Mutating a minibinder against a YCII-related domain

A tryptophan near the start of a helix is the only aromatic residue in this site on a YCII-related domain-containing protein from Alphaproteobacteria. Around it lie a short loop and a helical face of leucines, alanines and polar side chains. The binder is a 64-residue helical miniprotein. All structures and outcomes here are predicted, and real binding may differ.

Target: MHYALLIHEPEAESYPDGESGQAWLDILAAHTAYGQEMGAAGVFVGGAGLKRTDAATTVRVTPQGRTVHDGPYAETREQLGGLYMIDVPDLDAAIEWAKKLPIARTGSIEIRPMLPPPPQG

Starting binder: MSEEDLADAREFERLLAQLEAYKKAGNGNGIFEAIKKLAKKTKEVKNEELAAKVRKRVAEIMDQ

Co-folded model of the target and the binder:
Amino acid sequence: MHYALLIHEPEAESYPDGESGQAWLDILAAHTAYGQEMGAAGVFVGGAGLKRTDAATTVRVTPQGRTVHDGPYAETREQLGGLYMIDVPDLDAAIEWAKKLPIARTGSIEIRPMLPPPPQG
Amino acid sequence: MSEEDLADAREFERLLAQLEAYKKAGNGNGIFEAIKKLAKKTKEVKNEELAAKVRKRVAEIMDQ
């Protein structure tokens, strides 16, 4: 069963010195260890850390058309900072992995079952 | 620059070279080990300017 682990953190509070700060390097180290643990257990499907929201671009789709805006889709208390995709037996297993997921200060790990890939011809 | 600073700088140079080589090779285990050592050492050194330069260089290598 494939699950997405969606990582939300208050980026300004968690990483006050940005991508060159110690908190960023520390969380990078923790996530590389976590990813290696997932690999050793055979559950890692994919993942990525994301740049901060000031590097985001949003395309909005409305009945009137499509527009491009700088920034994330909305101002939020916690920002999407990364994701993992994992292959585990069930939701209980996914929860156990999410409990171990590194978070710098505070945050939320949203666990979402993934849709199966579309059939390929 | 103190003797401690010079020794730290030399060790950082070695670790950064390892990280860059592992990144180019796609060696995930090597990347992990180098990042772990860099994160640990940047917290231990007294010279904050040196640590900040190293953290910036790590970010640049990982962005390649």

The site runs from the target's E19–G21 loop along the helix from Q22 to Q36, which holds the tryptophan, W24, and takes in K51 on another loop. The binder meets it with helices 2 and 3. Each mutant is compared with the baseline, the best design so far, which at first is the starting binder.

N29L/I35A/T42I, all in helix 2, ranks far worse. In the baseline, N29 hydrogen-bonds to target Q36, I35 rests against target L28 and A29, and T42 hydrogen-bonds to target Q22 while touching L25. The mutant has no reliable docked structure. Losing polar groups and shrinking a hydrophobic anchor could both contribute.

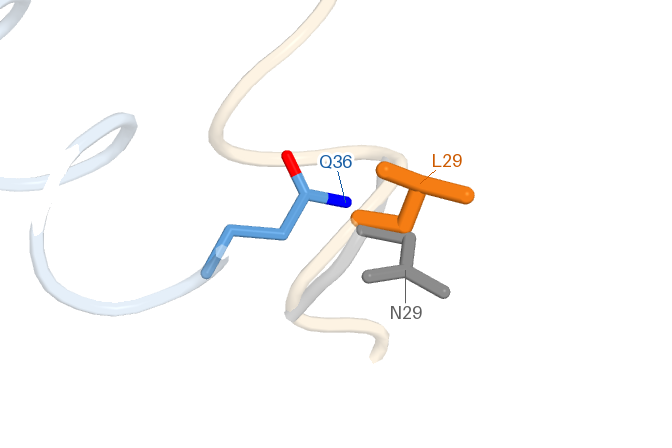
N29L near target Q36, overlaid on the earlier pose, with the old side chain gray, the new one orange and target residues blue. Throughout, dashed lines are the polar contacts of just the one model drawn; the text follows the consensus of the predictions, so the two can differ.

R55Q/A59S/D63R, in helix 3, is expected to be a much weaker binder. R55 lies along target S20, G21, Q22 and L25, hydrogen-bonding to the S20 backbone and to Q22. A59 grazes target E19, and D63 forms a salt bridge with target K51. The mutant cannot be placed with confidence. Glutamine may lack arginine's reach, and R63 would offer the lysine a like charge.

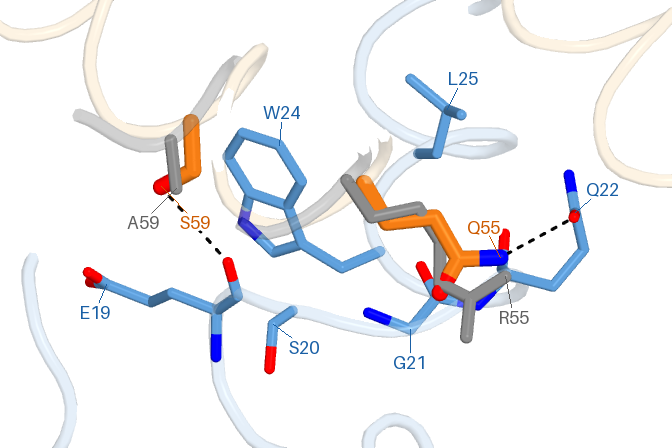
R55Q and A59S with target E19 through Q22, W24 and L25.

K36E/D63F ranks worse. In helix 2, K36 only brushes target A29, and E36 has no lasting contact. At the end of helix 3, F63 gives up the salt bridge with target K51 and settles against W24. The aromatic contact may not repay the lost charge pair, though K36E could share the cost.

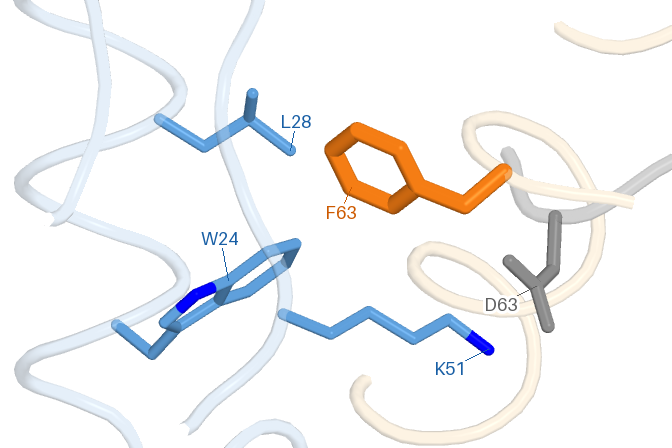
D63F with target W24, L28 and K51.

A weaker binder is also expected from N29T/T42L/K43H in helix 2. T29 loses the hydrogen bond to target Q36, and L42 loses the one to Q22, hardly reaching Q22 or L25. H43 stays against target Q22 and D26, but a hydrogen bond to D26 replaces the salt bridge. Binder E33 and K36 gain contacts, while F32 loses some packing and R55 lets go of the target's S20 backbone. The weakened polar links probably outweigh the gains.

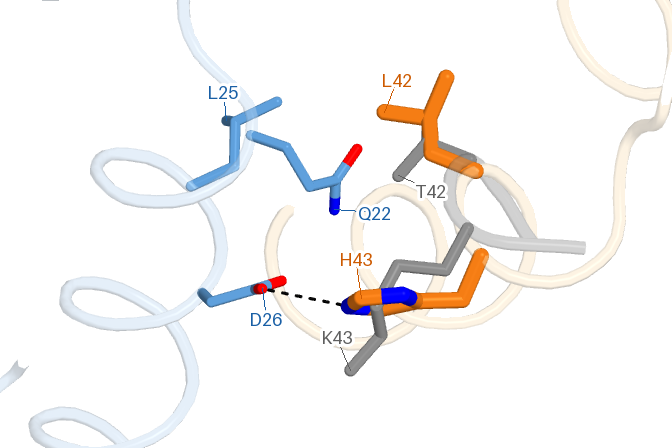
K43H and T42L with target Q22, L25 and D26.

F32H, in helix 2, ranks better and becomes the baseline. The phenylalanine lies against target T32, A33 and Q36. Histidine keeps that packing and adds hydrogen bonds to T32 and Q36. A flat ring with polar nitrogens seems a better match for this partly polar patch.

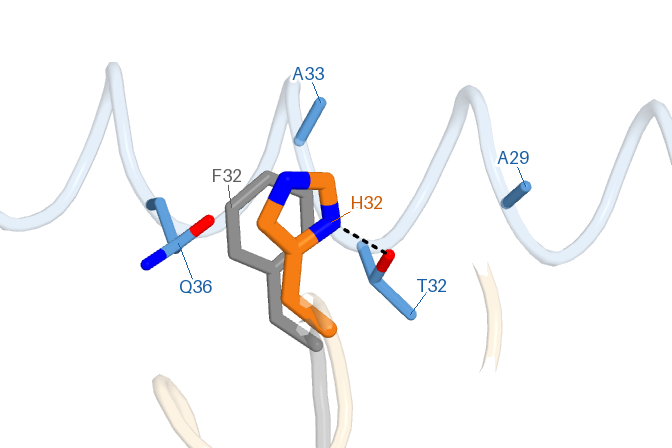
F32H with target A29, T32, A33 and Q36.

L38M/A39H/V58A ranks far worse. In helix 2, residue 38 skims target L25 either way. A39 sits against L25 and makes a backbone hydrogen bond to target Q22. H39 loses that bond, spreads over target L25, D26 and A29, and hydrogen-bonds to D26, while binder K43 loses its packing there. In helix 3, A58 no longer holds target L25, although A59 gains contact with E19. Crowding at 39 and a gap at 58 are both plausible costs.

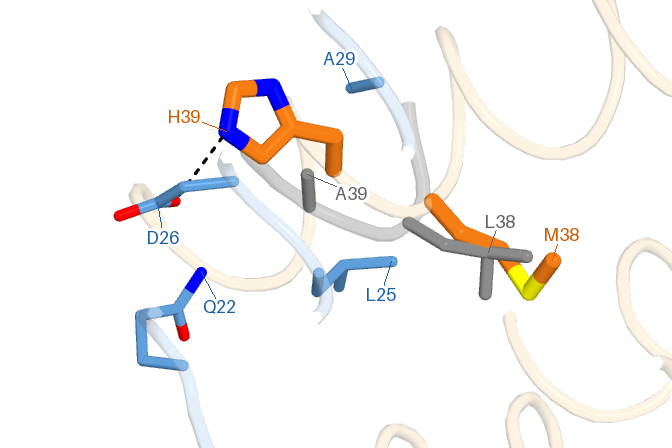
A39H and L38M with target Q22, L25, D26 and A29.

N29K/L38M, in helix 2, is expected to be a stronger binder, and both mutations are carried forward. K29 only grazes target Q36, where N29 made a hydrogen bond. Binder H32 also loses its bond to Q36, and the backbone of binder G28 gains one. M38 remains at the fringe of target L25. These contacts do not clearly explain the gain, and neither mutation can be credited alone.

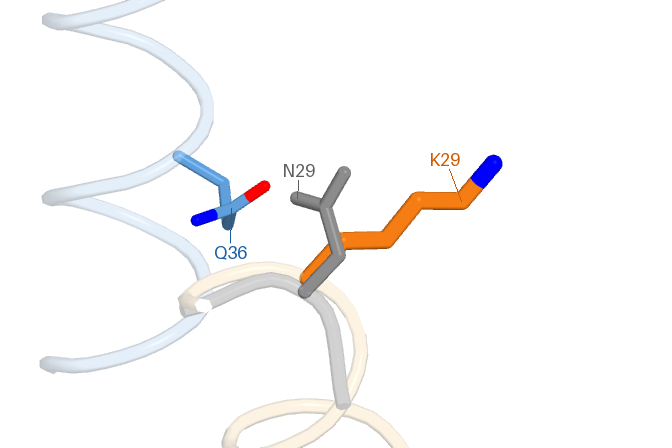
N29K with target Q36.

E3P/A39S ranks about the same, so the baseline stays. Position 3, in helix 1, has no stable target contact before or after. In helix 2, S39 keeps the backbone hydrogen bond to target Q22 and trades packing on L25 for a hydrogen bond to D26. A small polar residue appears to fit, with no net benefit.

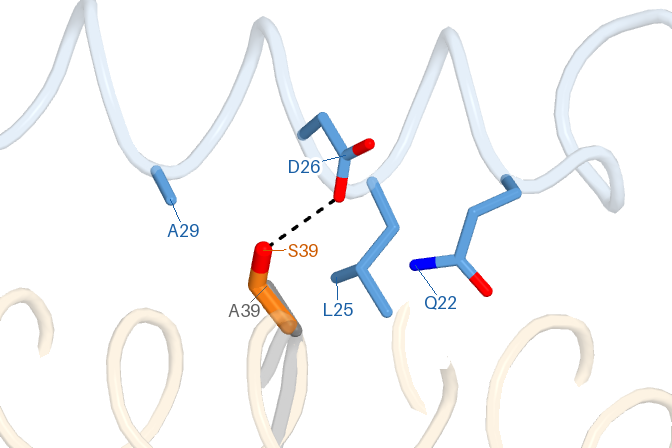
A39S with target Q22, L25, D26 and A29.

D8F/K40E/K56L ranks better, and all three mutations join the baseline. Positions 8 in helix 1 and 40 in helix 2 make no sustained target contact in either form. In helix 3, K56 just reaches target S20, whereas L56 lies against E19 and S20. Binder V58 and A59 now meet target W24, although K43 loses packing on D26. A closer seating of helix 3 may explain the gain, but the other two mutations could act indirectly.

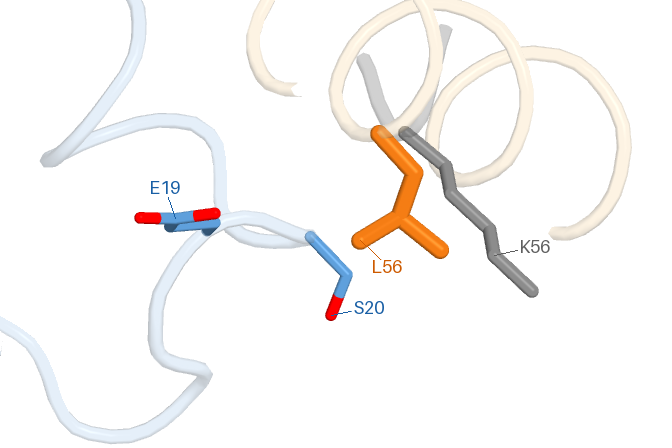
K56L with target E19 and S20.

A39I/R55G/A59F is expected to be a far weaker binder. It puts bulky residues in place of A39 in helix 2, close to target Q22 and L25, and A59 in helix 3, against target E19 and W24. It also strips away the R55 side chain that spans target S20 to L25, leaving a glycine that may loosen helix 3. No dependable pose emerges, and any of these changes could be responsible.

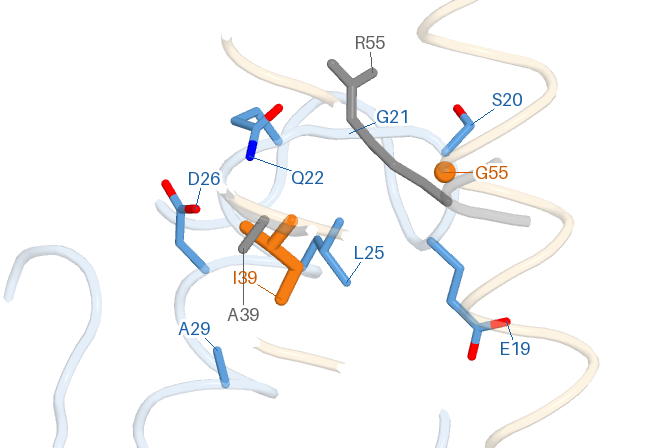
R55G and A39I overlaid on the earlier pose, with target E19 through Q22, L25, D26 and A29.

I35M, alone in helix 2, ranks far worse. Methionine covers target L28 and A29 just as isoleucine does. Elsewhere, binder H32 gains packing on target Q36 and V58 loses it on W24. These small shifts hardly account for so large a drop. The branched, less flexible isoleucine may fit this spot more exactly.

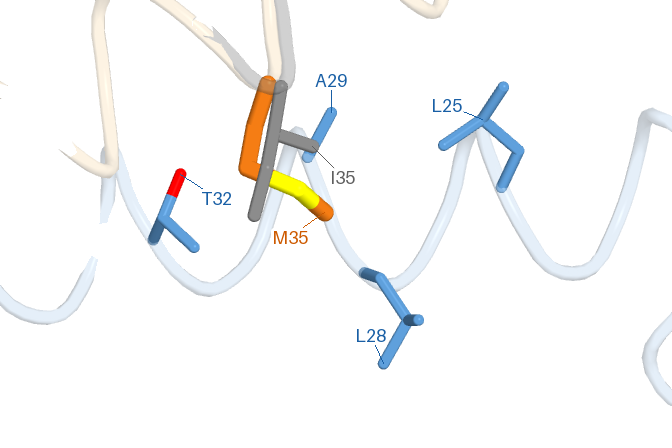
I35M with target L25, L28, A29 and T32.

With I35L/A39P/M62G, a much weaker binder is expected. In helix 2, the mutations reshape the side chain on target L28 and A29 and put proline where alanine adjoins target Q22 and L25. In helix 3, they remove a methionine that brushes target L28. The predicted placement is unreliable. Proline and glycine both tend to disrupt helices, so the result says little about leucine at 35.

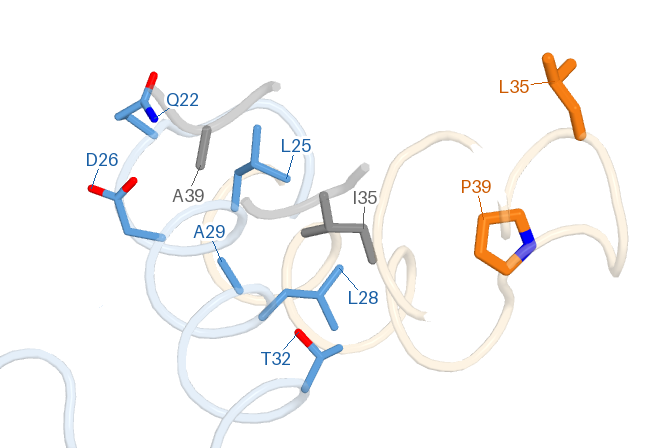
I35L and A39P overlaid on the earlier pose, with target Q22, L25, D26, L28, A29 and T32.

V58A, in helix 3, ranks worse. Valine touches both target W24 and L25, while alanine retains only a faint contact with L25. The missing methyl groups probably leave this hydrophobic patch underfilled. This may also be part of the loss in L38M/A39H/V58A.

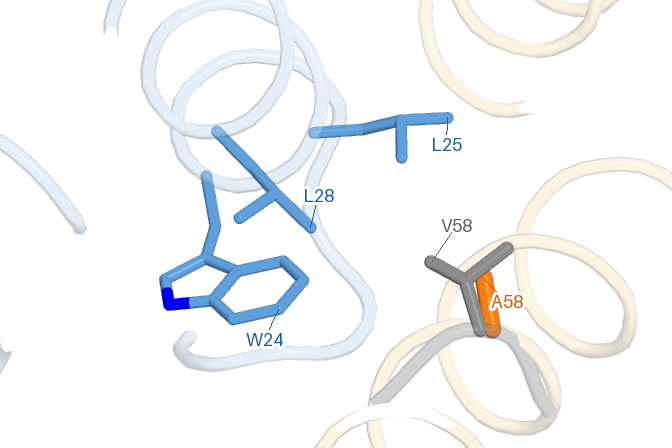
V58A with target W24, L25 and L28.

T42Y, in helix 2, ranks far worse. Threonine hydrogen-bonds to target Q22, and with tyrosine the binder finds no convincing pose. The large ring probably neither fits nor puts its hydroxyl in the right place. Isoleucine and leucine here also appeared in poorer mutants, consistent with a preference for a short polar side chain.

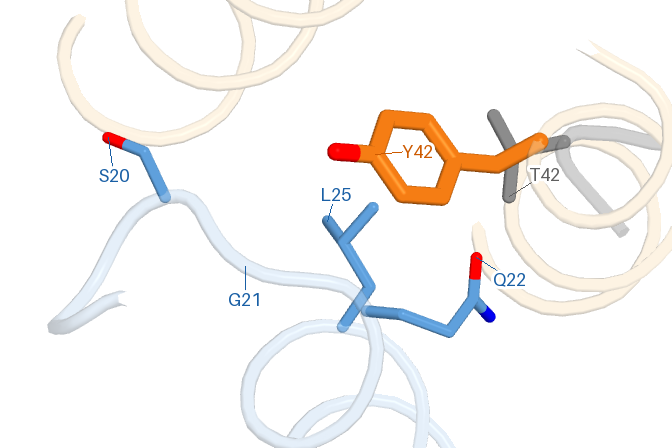
T42Y with target S20, G21, Q22 and L25.

H32V/M38W, in helix 2, is expected to be a much weaker binder. In the current baseline, H32 hydrogen-bonds to target T32 and the A33 backbone. V32 lies against T32, A33 and Q36 without such bonds, and W38 still only skims target L25. Binder M62 gains contact with target L28, but I35 leaves L28, V58 leaves W24 and A59 leaves E19. Lost hydrogen bonds and displacement by the bulky tryptophan may both matter.

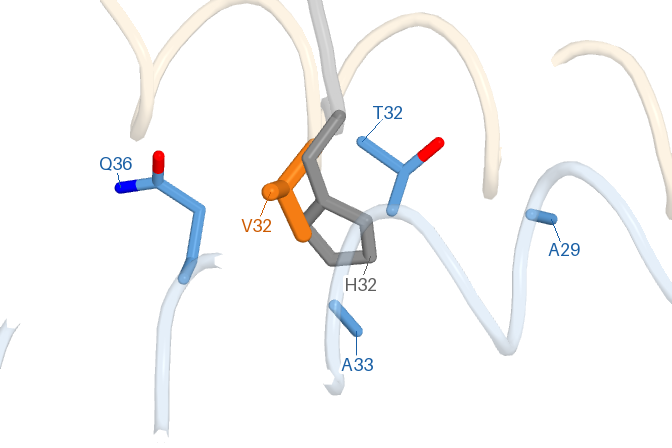
H32V with target A29, T32, A33 and Q36.

A52P/L56R/A59Q, in helix 3, ranks far worse. In the baseline, A52 grazes target S20, L56 lies against E19 and S20, and A59 sits by E19 and W24. The mutant's position on the target is uncertain. Proline may distort the helix, and the longer polar side chains may spoil a close fit, even though arginine could in principle pair with E19.

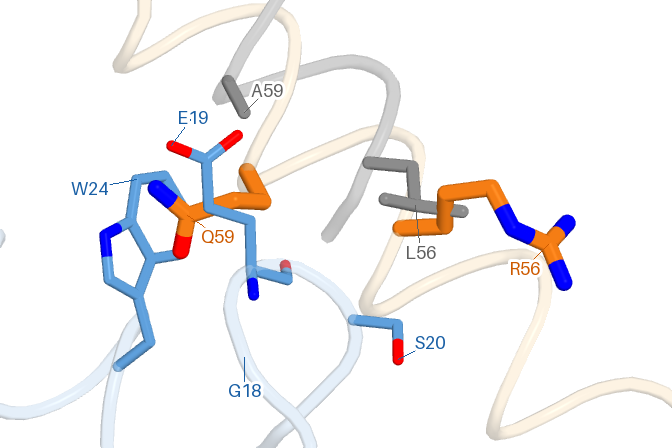
A59Q and L56R overlaid on the earlier pose, with target G18, E19, S20 and W24.

The best design is the baseline carrying D8F/N29K/F32H/L38M/K40E/K56L. It ranks far better than the starting binder, and its interface is predicted with confidence.

Final binder: MSEEDLAFAREFERLLAQLEAYKKAGNGKGIHEAIKKMAEKTKEVKNEELAAKVRLRVAEIMDQ

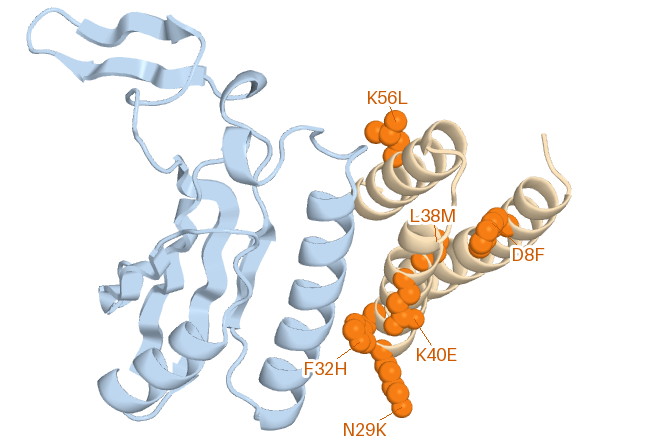
The final complex, with the target pale blue, the binder pale orange and side chains that differ from the start as orange spheres.

The predictions favor a binder that covers the target's W24, L25, L28 and A29 with compact hydrophobic residues and makes polar contacts on either side. Single mutations give the clearest preferences: histidine over phenylalanine at binder 32, facing target T32 and A33; isoleucine over methionine at 35, on L28 and A29; threonine over tyrosine at 42, beside Q22; and valine over alanine at 58, on W24 and L25.

Combined mutations give softer support for the rest. They favor alanine or serine at binder 39, alanine at 59, leucine at 56 against the target's E19–S20 loop, and R55 reaching across to target S20 and Q22. Binder K43 and D63 supply opposite charges for target D26 and K51, although D63 also lies near the like charge of E19. Position 29 ends up meeting target Q36 through its backbone, so its side-chain needs are unclear. The predictions argue against bulk at 39, 42 and 59, against giving up R55 or the salt bridges, and against proline or glycine within the contacting stretches of helix.